# Side-chain substitutions in a nanobody against a GIY-YIG nuclease family protein

The target is a GIY-YIG nuclease family protein from Hyphomicrobiales.

Target sequence: MQLFAPQDRYTKRDAYPLNHYGAGPFCKFKISNRINESGVYVFVIGDAVHYIGECANLSKRFNMGYGNISPKNCYKGGQETNCRVNNLVCEAATAGREIALWFLSTADYKTIELTLRAANRTAWNRI

Starting nanobody, numbered sequentially along the chain: QVQLVESGGGLVQPGGSLRLSCAASGFTFRRHLMSWVRQAPGEGFEWVSSIFAANLTADGDSAKGRFTTSRDDAKNTLYLQMSNLQPEDTGVYYCATKRVTLGDDYSYSWGQGTQVTVSS

A model of the two together, with the target as the first chain:
Amino acid sequence: MQLFAPQDRYTKRDAYPLNHYGAGPFCKFKISNRINESGVYVFVIGDAVHYIGECANLSKRFNMGYGNISPKNCYKGGQETNCRVNNLVCEAATAGREIALWFLSTADYKTIELTLRAANRTAWNRI
Amino acid sequence: QVQLVESGGGLVQPGGSLRLSCAASGFTFRRHLMSWVRQAPGEGFEWVSSIFAANLTADGDSAKGRFTTSRDDAKNTLYLQMSNLQPEDTGVYYCATKRVTLGDDYSYSWGQGTQVTVSS
């Protein structure tokens, strides 16, 4: 993974404060762009579940969102969740921890994500 | 080399039960999502269920209330306990794993399937 500083590239950075996660650390990451399916994904670091999410298109969510943070998203009014997930992945990778992505392809992804989060809510909130 | 081998299928009467097993090898079983998928004759594949961790499962509409998915990570084995089987549950049941990594790696492995036939 390659570190980068998208917050330094925002043209309006003098007009807006950083969001809570906007200072980084950030790294670029991607998954196969062949995965254009809706579904539920789970970040597993080591042997533990760390994050549960859903998407309409997995490769877009990761390659145009979590794995490539836009400069605007680092500031108040941007996508704070994208920054937080990127920070978590970046920290795990920098520490040399194994990161896995589990993906369940389903059209019923919103309902299934809610069920999985309810069953495992404390696991990813404890971090 | 990833291998997934299903067993436990057979002929059963409506209302009956079967327990399917899937023996896995060639990868670190406990670190991967495992799924059951089925195919009725002349139809497409239908997702039955998936299990992320020992107690974290997701079920398709056909499985809810009737099927229980479990795994034994010490034995590298995935299970499907089916109850109250009906003729529409007839088909080939496959054990599958879809592995996604950060990077360009993407793989999908299937077993050969085990036949379940529900008929009076």

All structures and all effects of sequence changes are computed predictions, not measurements.

## Step 1: Arg31Trp and Phe52Ile

The Arg31Trp/Phe52Ile variant shows poorer predicted binding than the starting design. In CDR1, Arg31 forms salt bridges with target Asp47 and Glu98, whereas neutral tryptophan only rests against Asp47. In CDR2, Phe52 lies on a hydrophobic patch of target Val42, Trp102, Leu104 and Leu116, while the smaller isoleucine merely grazes the surface. Either loss could be responsible.

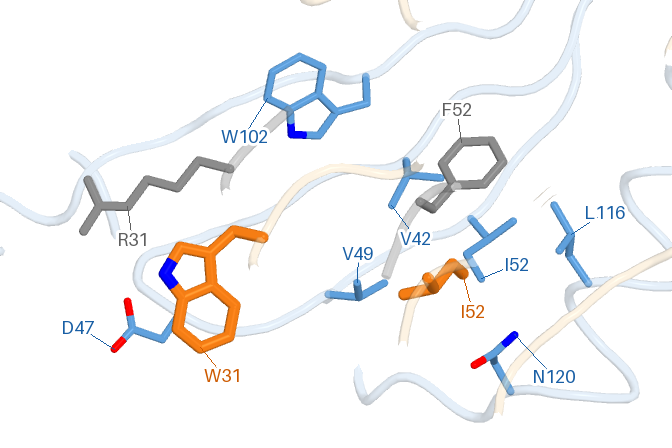
Phe52Ile and Arg31Trp near target Val42, Asp47, Trp102 and Leu116, with old side chains gray, new ones orange and target residues blue. Throughout, dashed lines are the polar contacts of just the one model drawn; the text counts only contacts that most of the models share.

## Step 2: Phe52Glu and Gly103Phe

Together, Phe52Glu and Gly103Phe greatly weaken predicted binding. No reliable complex emerges, so explanations rest on the earlier structure. Glutamate would bring charge onto the hydrophobic patch. Phenylalanine might crowd CDR3 where Gly103 makes backbone hydrogen bonds with target Lys30 and Ser32.

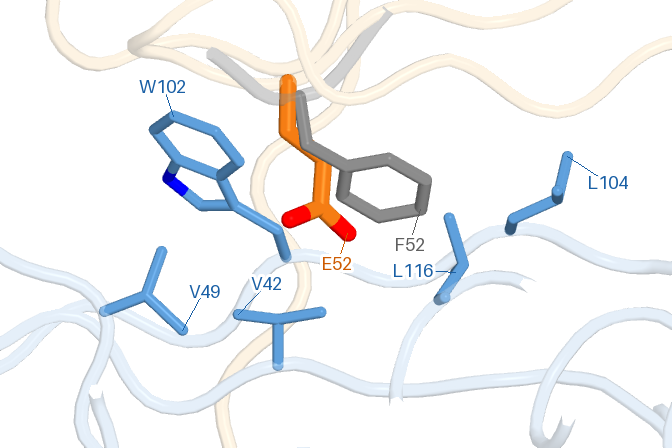
Phe52Glu laid onto the earlier design's pose, with target Val42, Trp102, Leu104 and Leu116.

## Step 3: Val100Ile

In the calculations, Val100Ile appears neutral. This CDR3 valine nestles against target Ile31, Ile35 and Leu101. Isoleucine keeps those contacts and also reaches target Phe103, so the site seems to accept extra bulk without rewarding it. Valine stays.

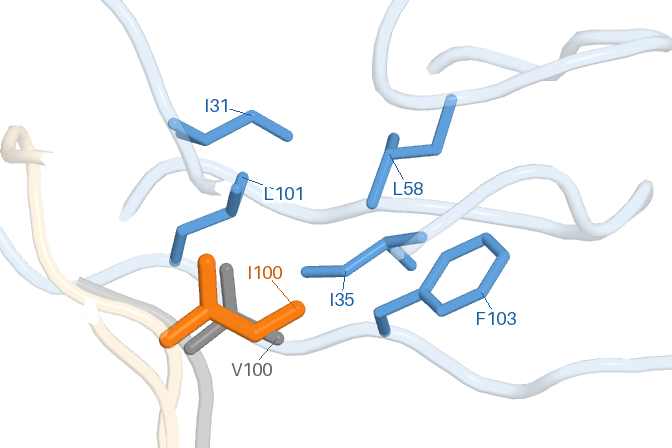
Val100Ile among target Ile31, Ile35, Leu101 and Phe103.

## Step 4: Leu56Pro and Tyr106Leu

According to the model, Leu56Pro with Tyr106Leu probably lowers affinity sharply. Leu56 in CDR2 ordinarily leans on target Leu116 and Asn120, and Tyr106 in CDR3 covers target Ile35. Proline might distort its loop, and leucine gives up a broad aromatic face, but the variant's placement is too uncertain to test either idea.

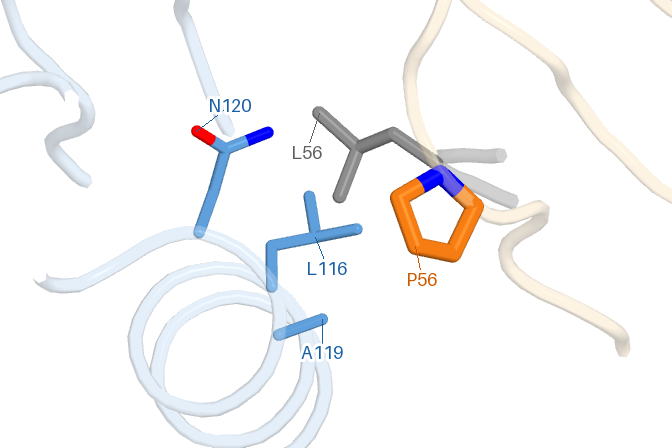
Leu56Pro superimposed on the earlier design's pose, beside target Leu116, Ala119 and Asn120.

## Step 5: Lys98Asn

Against the target, the Lys98Asn variant is predicted to outperform the running best. This CDR3 position trades a salt bridge with target Glu37 for a hydrogen bond to the backbone of target Phe103. Elsewhere, binder Leu56 reaches target Ala119 and framework Arg71 meets target Trp102, although binder Arg31 loses its backbone hydrogen bond to that tryptophan.

A short polar side chain may let the nanobody settle more snugly, outweighing the lost ion pair. Asn98 is carried forward.

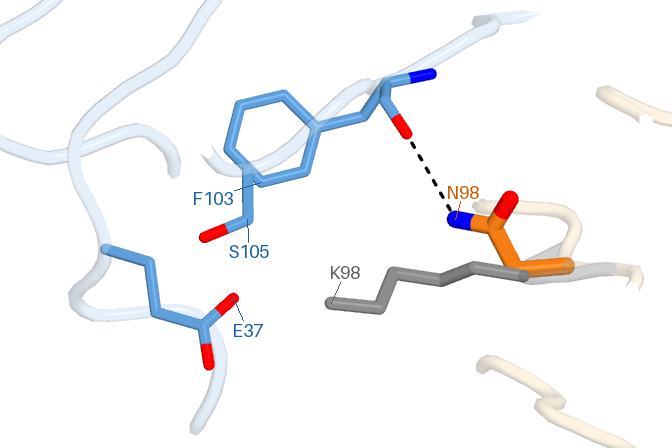
Lys98Asn with target Glu37, Phe103 and Ser105.

## Step 6: Thr28Pro and His32Arg

The Thr28Pro/His32Arg variant shows better predicted binding. Both positions lie in CDR1: residue 28 has no lasting target contact in either form, and residue 32 only brushes target Trp102. Binder Arg31 regains its backbone hydrogen bond, while binder Asp104 loses a salt bridge with target Lys30. These contacts do not clearly explain the gain, though proline may stiffen the loop. Both substitutions are kept.

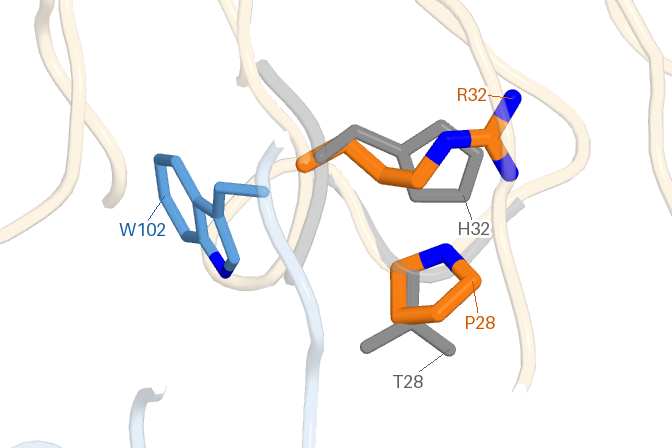
His32Arg and Thr28Pro, shown with target Trp102.

## Step 7: Arg31Lys and Tyr108Arg

Combining Arg31Lys and Tyr108Arg improves predicted binding. Lys31 preserves the salt bridge with target Glu98 but drops the backbone hydrogen bond to target Trp102. In CDR3, Tyr108 has no persistent partner, whereas arginine pairs with target Glu37, the acid that binder Lys98 once engaged. This new bridge is a plausible source of the gain, although the substitutions are not tested separately. Both join the running best.

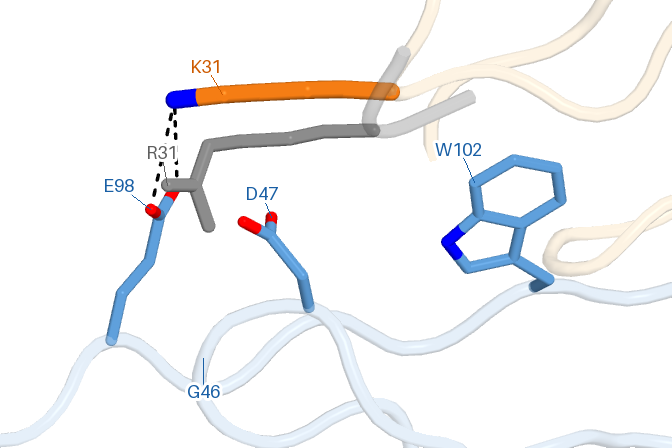
Arg31Lys near target Asp47, Glu98 and Trp102.

## Step 8: Leu33Phe

In the calculations, Leu33Phe appears to compromise binding severely. Leu33 in CDR1 sits against target Leu104. Phenylalanine instead meets target Val42, Trp102, Leu116 and Trp124, largely the patch that binder Phe52 uses, and the nanobody shifts. Binder Lys31 switches from target Glu98 to Asp47, and binder Arg30 loses its bridge to Asp47. The ring is probably too bulky for the original fit, so its added contacts come at the expense of others.

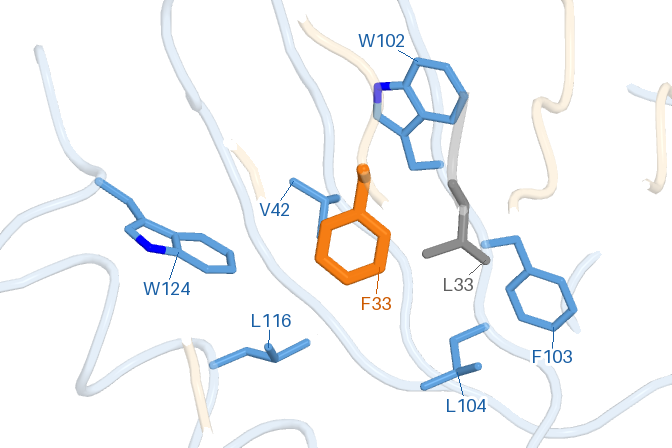
Leu33Phe with target Val42, Trp102, Leu104, Leu116 and Trp124.

## Step 9: Leu102Phe

According to the model, Leu102Phe probably leaves affinity unchanged. This CDR3 leucine occupies another hydrophobic site, formed by target Met1, Phe29, Phe62 and Ile99. Phenylalanine retains these partners and adds target Phe43. There seems to be room for a ring, but leucine suffices and stays.

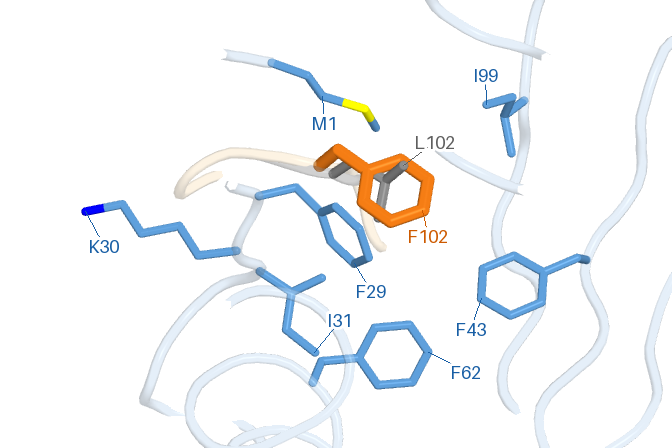
Leu102Phe among target Met1, Phe29, Phe43, Phe62 and Ile99.

## Step 10: Lys31Arg and Phe52Tyr

The Lys31Arg/Phe52Tyr variant is predicted to perform far worse than the running best. Arg31 touches target Asp47 and abandons the bridge to Glu98. Tyr52 leaves phenylalanine's patch for target Val44 and Val49, and binder Tyr106 loses a hydrogen bond to target Glu37. Because earlier designs accommodate Arg31, suspicion falls mainly on the tyrosine.

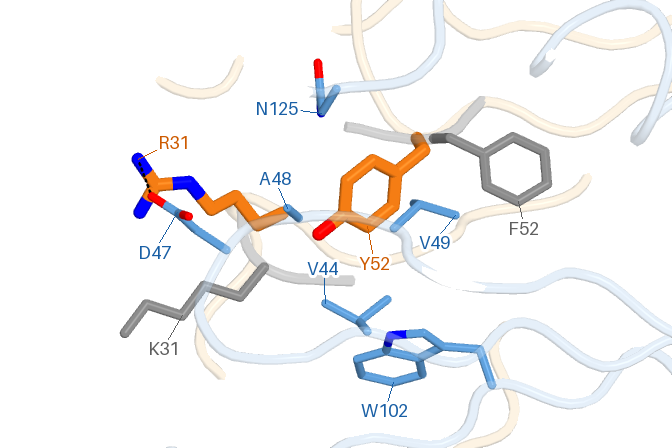
Phe52Tyr and Lys31Arg, with the old binder laid onto the new pose, near target Val44, Asp47, Val49 and Trp102.

## Step 11: Leu102Trp and Asp104Gln

The Leu102Trp/Asp104Gln variant shows essentially unchanged predicted binding. Tryptophan keeps leucine's partners, extends to target Ile31, Phe43 and Leu101, and hydrogen-bonds to the backbone of target Ile99. Nearby in CDR3, residue 104 only skims target Lys30, Ser32 and Arg34 in either form. Losses elsewhere, including the bridge from binder Lys31 to target Glu98, may offset the extra packing. Neither substitution is kept.

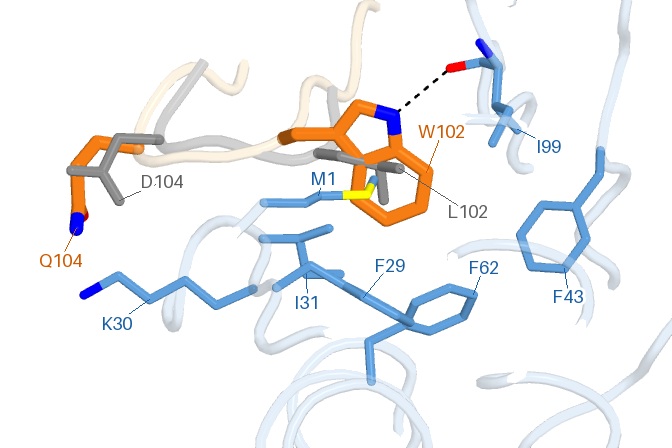
Leu102Trp and Asp104Gln with target Met1, Phe29, Lys30, Phe43, Phe62 and Ile99.

## Step 12: Ala54Gly and Arg108Tyr

Ala54Gly plus Arg108Tyr weakens predicted binding substantially. Tyrosine gives up the salt bridge with target Glu37, and binder Tyr106 also loses its hydrogen bond to that acid. Glycine removes Ala54's faint contact with target Val49 and Trp124 and may loosen CDR2. The result fits step 7 in suggesting that Arg108 matters, though the glycine could share the blame.

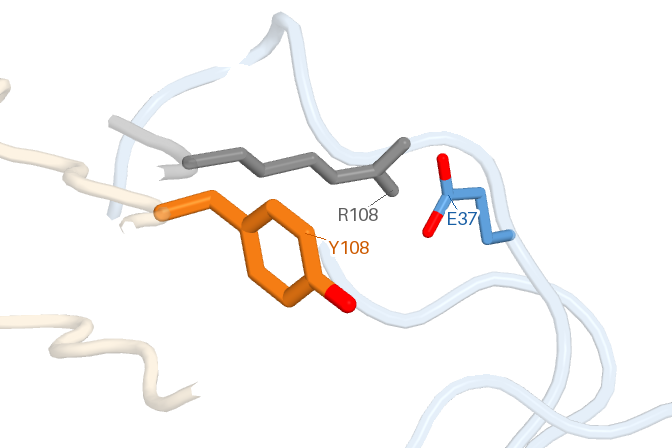
Arg108Tyr beside target Glu37.

## Step 13: Asn98Tyr

In the calculations, Asn98Tyr appears to compromise binding heavily. Where asparagine hydrogen-bonds to the backbone of target Phe103, tyrosine bonds with both Phe103 and Glu37 and presses against Phe103 and Ser105. However, the nanobody moves, breaking the salt bridges from binder Arg30 and Lys31 and pulling binder Leu33 off target Leu104. Asparagine thus outperforms both lysine and tyrosine, suggesting that this position suits a compact side chain.

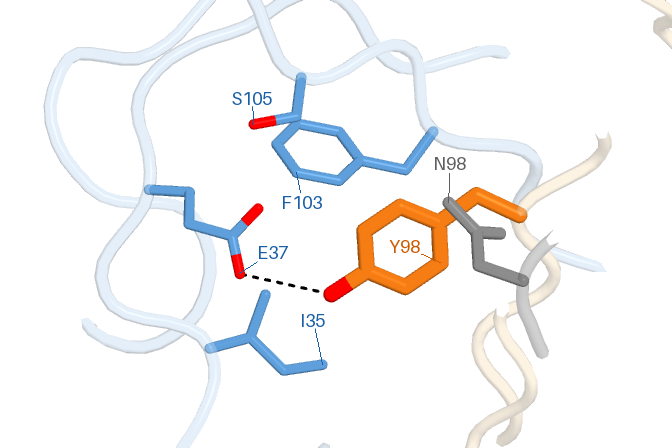
Asn98Tyr with target Ile35, Glu37, Phe103 and Ser105.

## Step 14: Lys31Arg and Asn55Asp

According to the model, Lys31Arg with Asn55Asp probably lowers affinity a great deal. Arg31 exchanges target Glu98 for a salt bridge with Asp47 and hydrogen bonds involving Asp47 and Trp102. In CDR2, Asn55 has no steady partner, and aspartate only grazes target Ala123. Binder Ala53 and Arg71 both lose contact with target Trp102. That rearrangement may be costly, but the contacts do not reveal which substitution drives it.

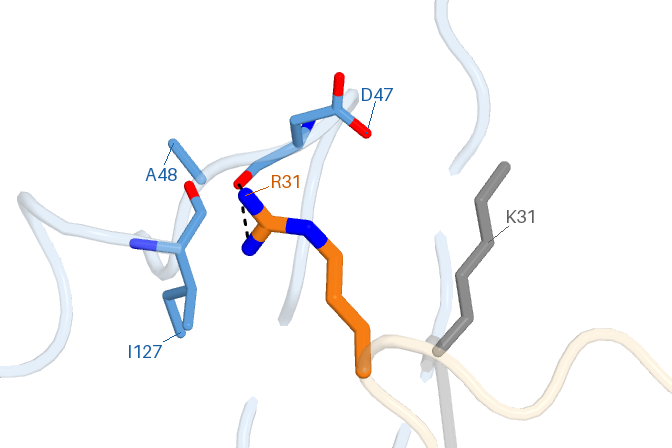
Lys31Arg, with the old binder laid onto the new pose, near target Asp47, Ala48 and Ile127.

## Step 15: Arg32Gly and Gly103Asn

The Arg32Gly/Gly103Asn variant is expected to bind far less well than the running best. Residue 32 still only brushes target Trp102. Asn103 keeps the backbone hydrogen bond with target Lys30 but loses the one with Ser32, and binder Tyr106 lets go of target Glu37. Glycine at 103 may permit a backbone shape that larger residues disfavor, consistent with step 2. Added flexibility at 32 could also contribute.

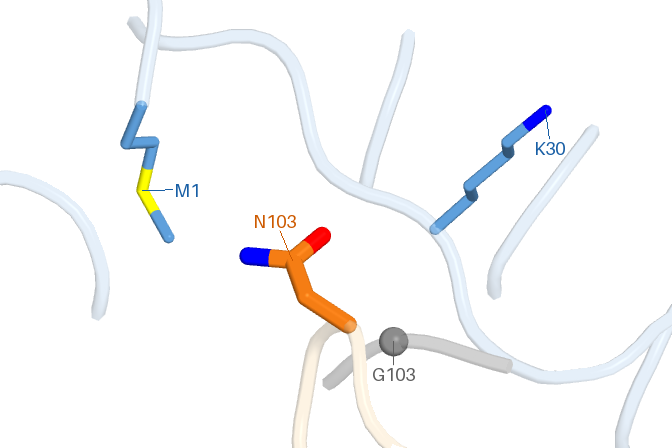
Gly103Asn beside target Met1 and Lys30.

## Step 16: Phe52Tyr

The Phe52Tyr variant shows much poorer predicted binding. As in step 10, the ring moves from target Val42, Trp102, Leu104 and Leu116 to Val44 and Val49. Binder Leu33 and Ser50 lose target Leu104, and binder Lys31 loses its bridge to Glu98. Here the added hydroxyl alone is enough to cause the drop, probably because the snug, nonpolar patch offers it neither room nor a hydrogen-bond partner.

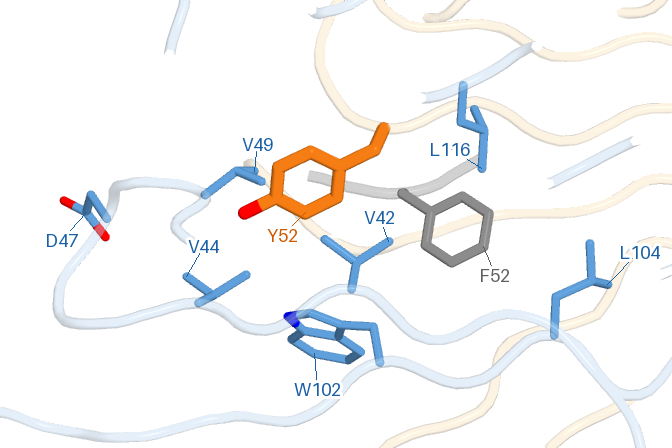
Phe52Tyr with target Val42, Val44, Val49, Trp102, Leu104 and Leu116.

## Step 17: Phe52Asp and Ala54Val

Together, Phe52Asp and Ala54Val drastically weaken predicted binding, and the model finds no convincing placement. Aspartate would replace the ring with a short, charged group on the hydrophobic patch, echoing step 2. Valine might also crowd target Val49 and Trp124, which alanine just reaches.

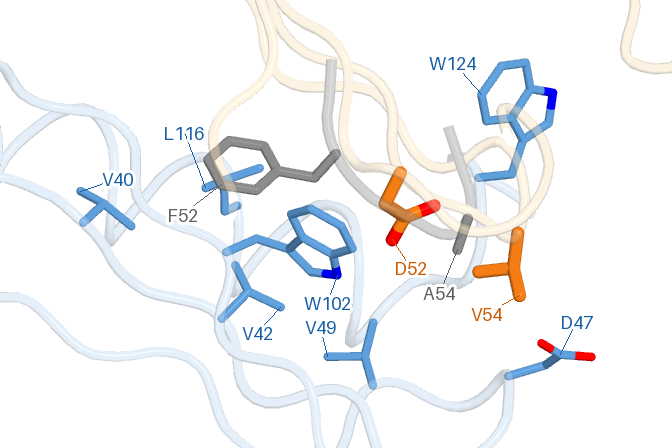
Phe52Asp and Ala54Val near target Val42, Val49, Trp102, Leu116 and Trp124.

## What the target wants from a binder

The best design overall comes from step 7 and carries Thr28Pro, Arg31Lys, His32Arg, Lys98Asn and Tyr108Arg. It is predicted to bind far better than the starting nanobody, with a confidently modelled interface.

Final sequence: QVQLVESGGGLVQPGGSLRLSCAASGFPFRKRLMSWVRQAPGEGFEWVSSIFAANLTADGDSAKGRFTTSRDDAKNTLYLQMSNLQPEDTGVYYCATNRVTLGDDYSRSWGQGTQVTVSS

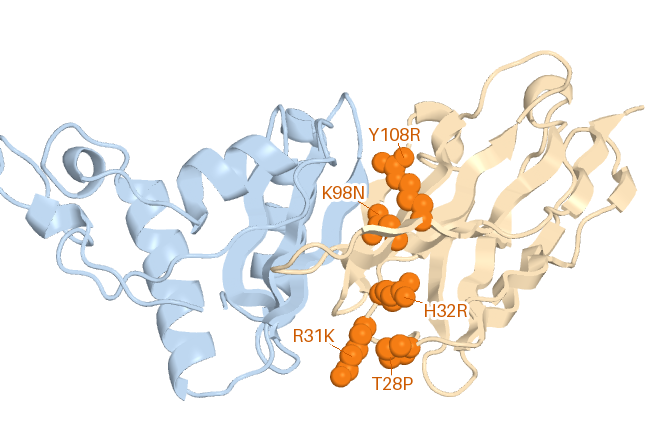
The whole final complex, with the target pale blue, the binder pale orange and side chains that differ from the start as orange spheres.

The predictions favor a closely fitted hydrophobic center. Binder Phe52 covers target Val42, Trp102, Leu104 and Leu116, supported by Leu33, framework Trp47, Ser50, Ala53 and Leu56. Every variant replacing Phe52 fares worse, although only tyrosine is tested alone. The binder's CDR3 supplies a more forgiving hydrophobic anchor: position 100 accepts valine or isoleucine, and position 102 accepts leucine or an aromatic ring, with no gain from extra size.

Among polar contacts, the predictions favor a compact Asn98 bonding to the target's Phe103 backbone, and Gly103 pairing with the backbone of target Lys30 and Ser32. They also favor positive charges facing the target's acids: Arg30 at Asp47, Lys31 at Glu98, and Arg108 at Glu37, which binder Tyr106 also engages. Pro28 and Arg32 help as a pair, for unclear reasons.

The changes to avoid, on these predictions, are polar or charged groups at binder position 52, bulky rings at 33 and 98, and probably replacement of Gly103 or Arg108. Extra contacts at one residue offer little if they displace the rest of the interface.